Client: The target is VacJ from Brumimicrobium: MNEPITINRNAVLIIPKQAFFDWANSVFPEDPTNATDYSEYNTYLIAEDSFQDNAEEALENYWEFIFENELFDISTDDDDWPKDLTWELFKSFFNFHFSSIVTDLEDNPFYMEN

The starting minibinder is: MSRRRRKLMRVLAPDLEEFIEKNKIGQLSEHVWILKLTEKEYKRLEMLVMKLRGGGMNISAEAVKVGEYYIVRLTIN

Here is the predicted structure of the unmutated complex.
Amino acid sequence: MNEPITINRNAVLIIPKQAFFDWANSVFPEDPTNATDYSEYNTYLIAEDSFQDNAEEALENYWEFIFENELFDISTDDDDWPKDLTWELFKSFFNFHFSSIVTDLEDNPFYMEN
Amino acid sequence: MSRRRRKLMRVLAPDLEEFIEKNKIGQLSEHVWILKLTEKEYKRLEMLVMKLRGGGMNISAEAVKVGEYYIVRLTIN
């Protein structure tokens, strides 16, 4: 293995709050979603210059996609989603944790298929 | 693979099959469909493809906008 490298990305971990579960359970009450379904969380790689002292500013360019992506994991039908995806609603649905140092321990290229 | 990812993959594949049946206008081969989609439907397909690829499925979509619609060649190998 070649030497590990720190990559030119920041990472943000998205952790659902109770409001997210309440919404999900309102859509599919017969198939409840709870914290045990989320024993692992989605992590998003964002631009390396995104992390600043103000975490809210760091997410302003990404939070809409993140919100939609998280809702899609519950329902692929956007008629089931909240009508207005606002930043305030996003914050009520999720905690988010940043890492400004991301080290890649593998040396093979990233790829998207197979 | 996590329990969450396994659960998601089990739901997404049937959703894609239903999506294809609803929106196909042709089929070029056993593995290739032609779809006619509104912008909303196209956005949904893009997310389905992204998620299924992330789960290891060999799937791709190529689109051309024609008027108000997207004509999409969907390939699943």

Consultant: Every structure here is predicted, and every verdict on binding is computed from those structures rather than measured.

Client: Is L8V/R44E/L48F a gain or a loss for binding, in your view?

Consultant: Seemingly neither; a predicted wash, so the starting design remains the parent. In the binder's first helix, V8 meets target D73 as leucine does. In the second, E44 trades arginine's hydrogen bonds to target T76 for contact with target F72, while F48 reaches both. Gains and losses may cancel.

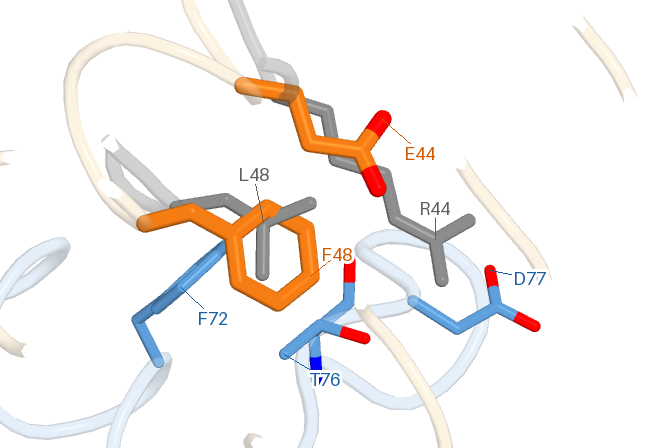
R44E/L48F beside target F72, T76 and D77, with old side chains gray, new ones orange and target residues blue. Throughout, dashed lines are the polar contacts of just the one model drawn; the text follows the consensus of the predictions, so the two can differ.

Client: Does R10E/M47R/L48F outperform the parent?

Consultant: Yes, by far in the prediction, and it becomes the parent. R47 keeps methionine's contact with target F72, adds target W81 and forms a salt bridge with target E68. Arginine plausibly suits this spot because its long stem can lie against rings while its tip pairs with an acid. The larger F48 spans target F72 and T76, and position 10 makes no lasting contact either way. This round cannot divide the credit.

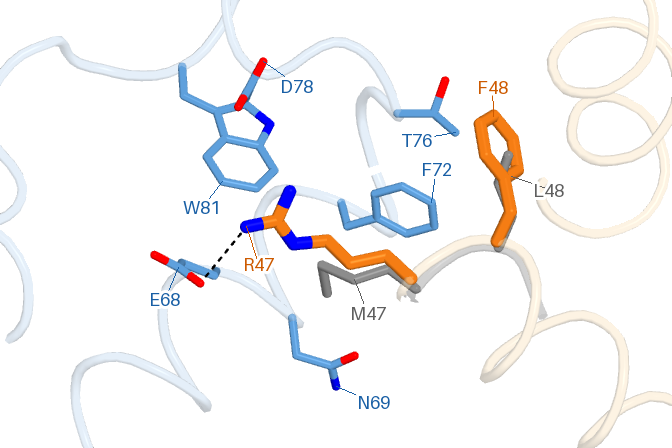
M47R/L48F among target E68, F72, T76 and W81.

Client: Up, down or flat: how does R44Q/M50Y/R53K affect binding?

Consultant: Sharply down, as modelled. Along the second helix, Q44 holds the backbone of target T76 but loses the bond to its side chain. Y50 gives up target F65, and K53 leaves target E113. Any of these losses could matter.

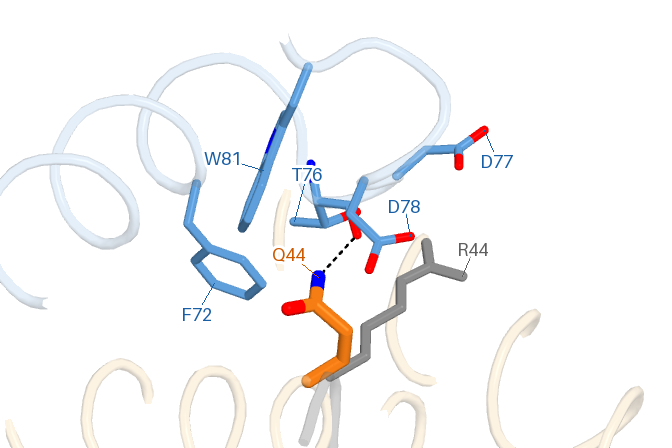
R44Q near target F72, T76, D77 and D78.

Client: If I drop L8F/R44F/K51Y from the panel, would I miss a better binder?

Consultant: No, drop it; predicted binding declines steeply. All the new rings touch target F72, but F44 cannot make arginine's hydrogen bonds to target T76, and Y51 replaces the salt bridge to target D73 with a hydrogen bond. Extra packing seems a poor substitute for charge on this acidic surface.

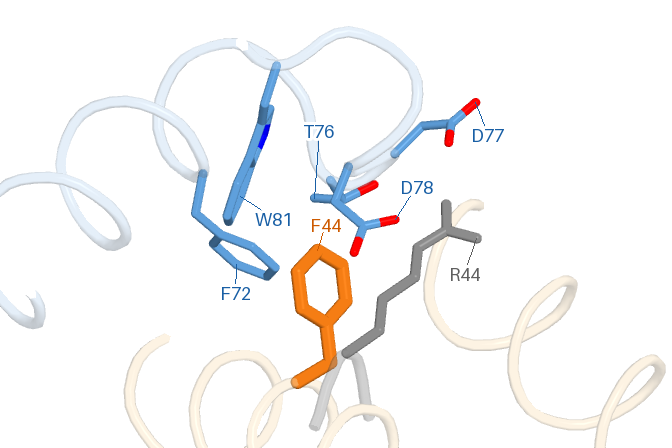
R44F near target F72, T76, D78 and W81.

Client: Does binding get worse or better with K7M/L12P/R44F?

Consultant: Much worse, the prediction says, and the binder has no reliable placement. The edits remove the lysine that pairs with target D31 and D37, the leucine against target F72 and the arginine bonded to target T76. Proline may also disrupt the first helix.

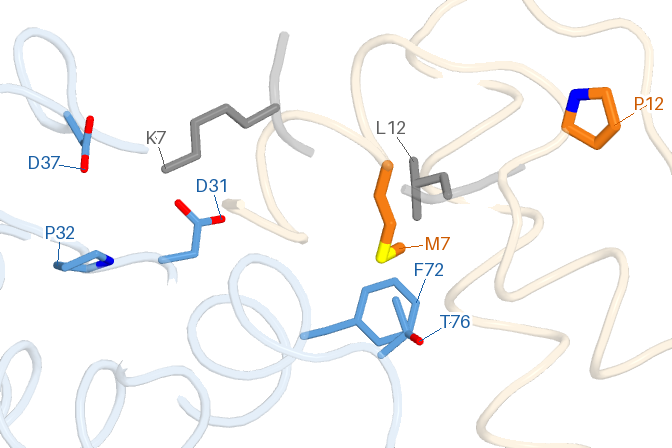
K7M/L12P laid onto the parent's pose, near target D31, D37 and F72.

Client: Would you call R3P/R5K/R47M a gain or a loss?

Consultant: A predicted loss. At the start of the first helix, P3 loses the salt bridge to target D37, and K5 lets go of target E40 and N42 despite keeping its charge. M47 still touches target E68 but has no charge to pair with it.

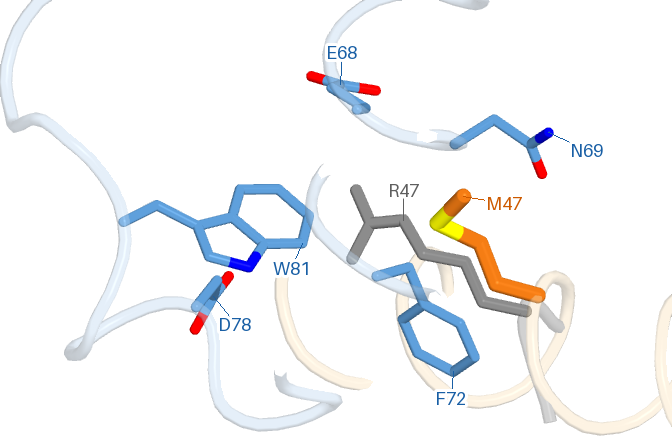
R47M beside target E68, N69, F72 and W81.

Client: Does V11I outperform the parent at binding?

Consultant: Yes, it is predicted to, and it carries forward. Valine at this first-helix position makes no consistent contact, whereas isoleucine just brushes target I74 and T76. Its extra carbon may fill a small gap, though such light contact explains little.

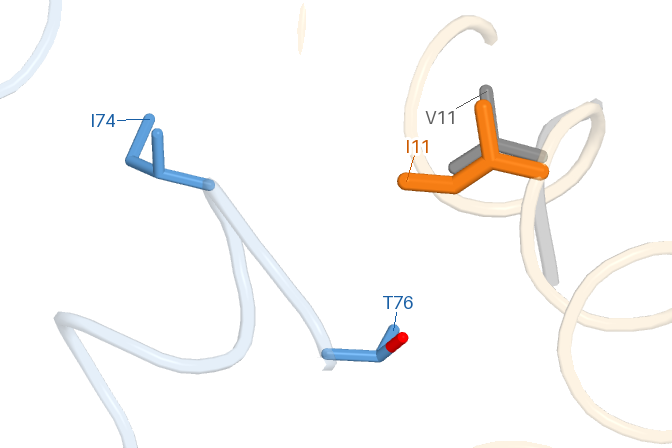
V11I beside target I74 and T76.

Client: Up, down or flat for I11W/R44I/F48Y?

Consultant: Far down, as computed. W11 rests against target I74 and T76, and Y48 adds a hydrogen bond to the latter. However, I44 loses arginine's bonds to that threonine, and binder R5 separates from target E40. Tryptophan's own effect is unresolved.

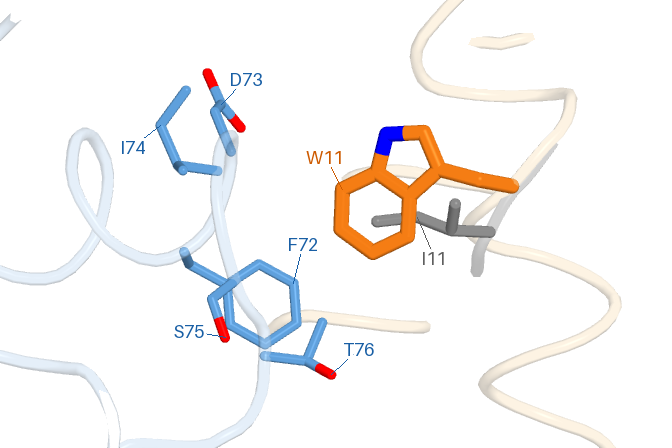
I11W near target F72, I74 and T76.

Client: Would dropping R5K/K7E/F48E mean missing a better binder?

Consultant: No; expected binding falls greatly, with no dependable pose. E7 puts an acid where lysine pairs with target D31, and E48 puts one where a ring covers target F72, so repulsion and lost packing are plausible. K5 also shortens the side chain that reaches target E40.

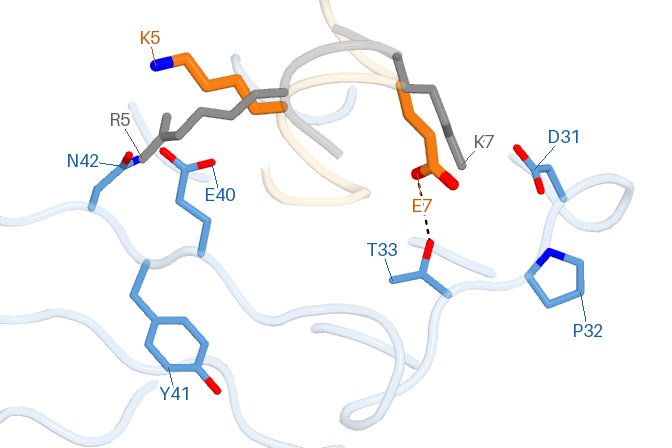
R5K/K7E near target D31, E40 and N42.

Client: Is binding worse or better with D15T/R44Y/F48Q?

Consultant: Much worse in the prediction, which leaves the new contacts uncertain. In the parent, binder D15, R44 and F48 converge on target T76, so replacing them together may dismantle that patch.

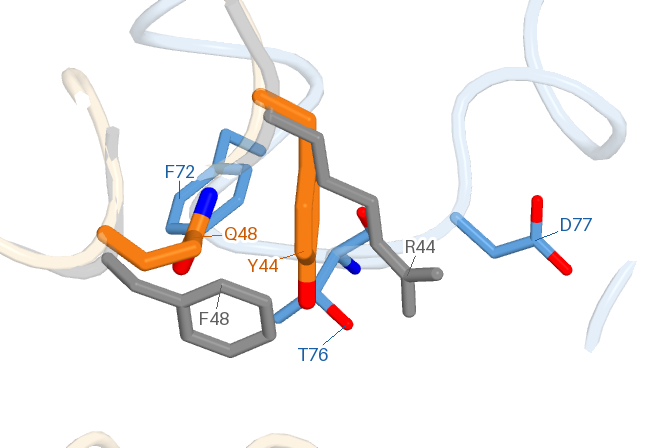
R44Y/F48Q laid onto the parent's pose, beside target F72, T76 and D77.

Client: In your view, is R47Q a gain or a loss?

Consultant: A large predicted loss. Glutamine still touches target F72 and bonds to the backbone of target E68, but the salt bridge and the contact with target W81 disappear. Binder K43 picks up target E68, apparently without compensating. This lone edit suggests that position 47 needs more than polarity.

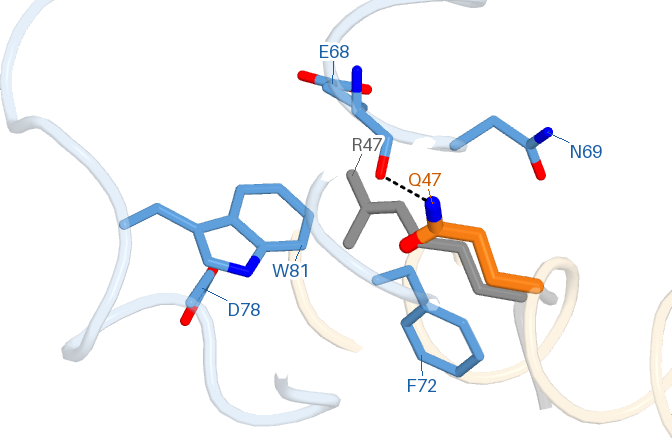
R47Q among target E68, F72 and W81.

Client: Does R5Y/D15Y/R44Y outperform the parent?

Consultant: No, it is predicted to underperform badly, and no trustworthy complex emerges. Bulky tyrosines replace the arginine holding target E40 and N42 and the residues hydrogen-bonded to target T76. They probably cannot reproduce that polar geometry.

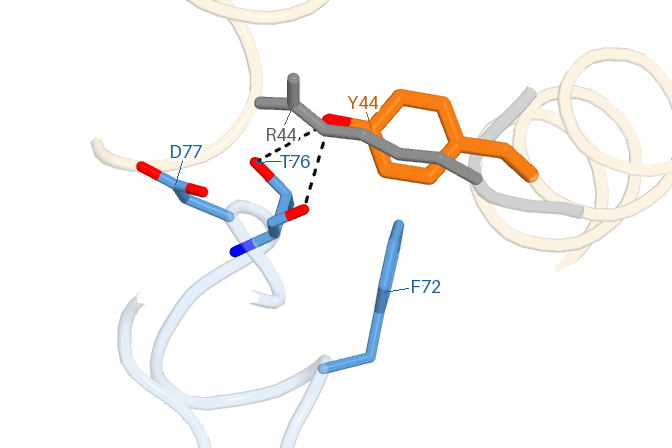
R44Y near target F72, T76 and D77.

Client: Does R3K/R44Q/R53K send binding up, down or leave it flat?

Consultant: Down, as modelled. K3 only grazes target D37, where arginine makes a salt bridge, and K53 scarcely reaches target E113. Q44 again loses the side-chain bond to target T76. Reach may matter as well as charge, though the lysines are not tested alone.

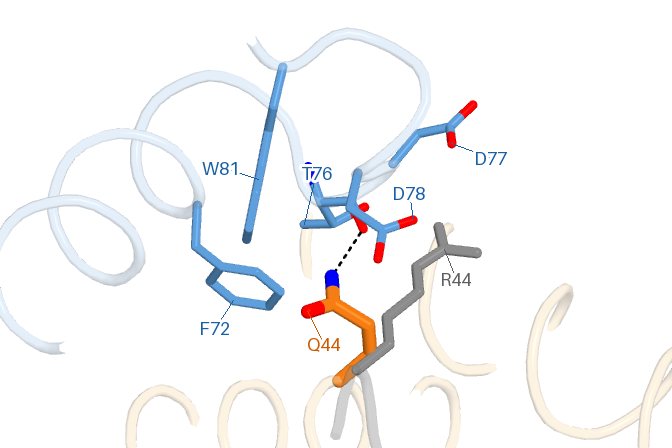
R44Q beside target F72, T76, D77 and D78.

Client: Suppose I drop R5P/K51M/R53W. Do I miss a better binder?

Consultant: No; computed binding is far weaker, and the pose is unresolved. M51 lacks the charged tip that engages target N69 and D73, P5 removes a partner for target E40, and W53 puts bulk where arginine meets target E113. None can be singled out.

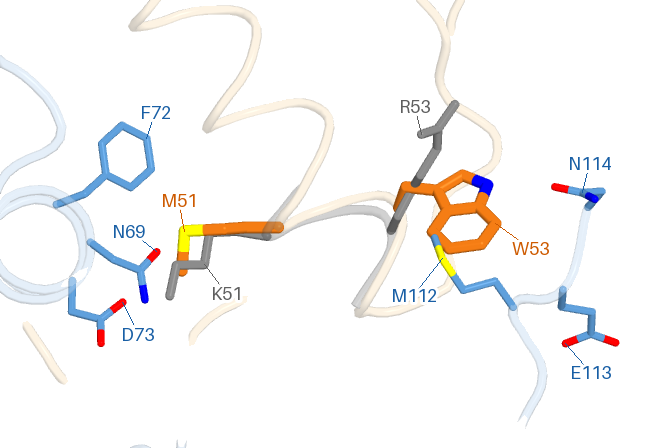
K51M/R53W near target N69, F72, D73 and E113.

Client: Can you tell me whether binding gets worse or better with R3A/L12I/D15N?

Consultant: Much worse, by prediction. A3 loses the salt bridge to target D37, and I12 leaves target F72, although N15 keeps a hydrogen bond to target T76. Binder R44 gains salt bridges to target D77 and D78, which seemingly cannot offset a loosened first helix.

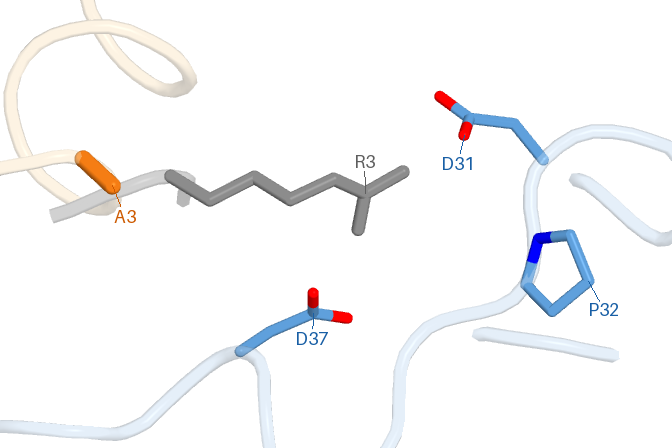
R3A near target D31, P32 and D37.

Client: Is R47M alone a gain or a loss?

Consultant: A large loss, as modelled. Methionine lies against target E68, N69 and F72 but loses the salt bridge and target W81, while binder R44 loses its side-chain bond to target T76. Together with R47Q, this suggests that arginine's combination of charge and reach is what counts.

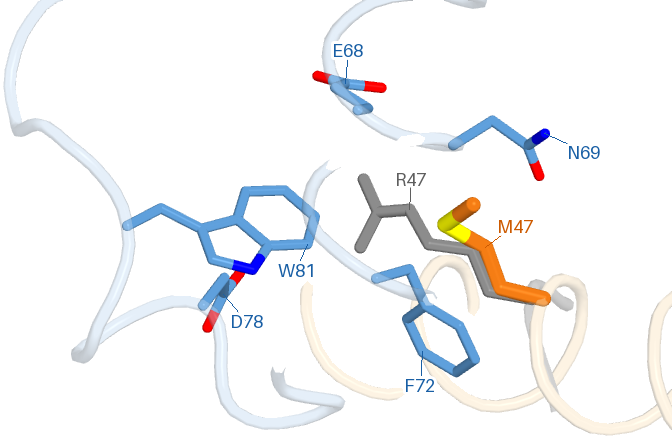
R47M among target E68, N69, F72 and W81.

Client: Which design comes out best overall?

Consultant: The one carrying R10E/V11I/M47R/L48F, which has a confidently modelled interface and is predicted to bind far better than the start: MSRRRRKLMEILAPDLEEFIEKNKIGQLSEHVWILKLTEKEYKRLERFVMKLRGGGMNISAEAVKVGEYYIVRLTIN

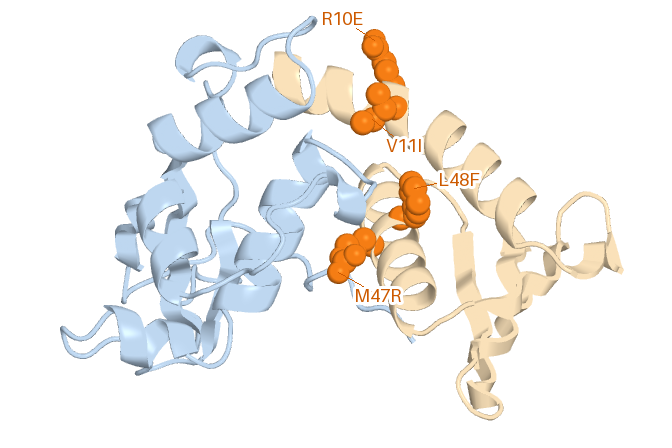
The final complex, with the target pale blue, the binder pale orange and R10E/V11I/M47R/L48F as orange spheres.

Client: What does this target want from a binder?

Consultant: The predictions favor long, positive side chains around a hydrophobic patch facing target F72. The firmest evidence, from single edits, supports binder R47 against target E68, F72 and W81, and binder I11 beside target I74 and T76.

The rest comes from combined edits and is less certain. The predictions favor keeping binder R3, R5, K7 and K51 opposite target D37, E40, D31 and D73 respectively, nonpolar binder L12 and F48 on target F72, and hydrogen bonds from binder D15 and R44 to target T76. Binder R4 and K40 also form salt bridges but are never varied.

They disfavor methionine or glutamine at position 47, and combinations that put proline in the first helix, acids at positions 7 and 48, or aromatic rings in place of the charged contacts.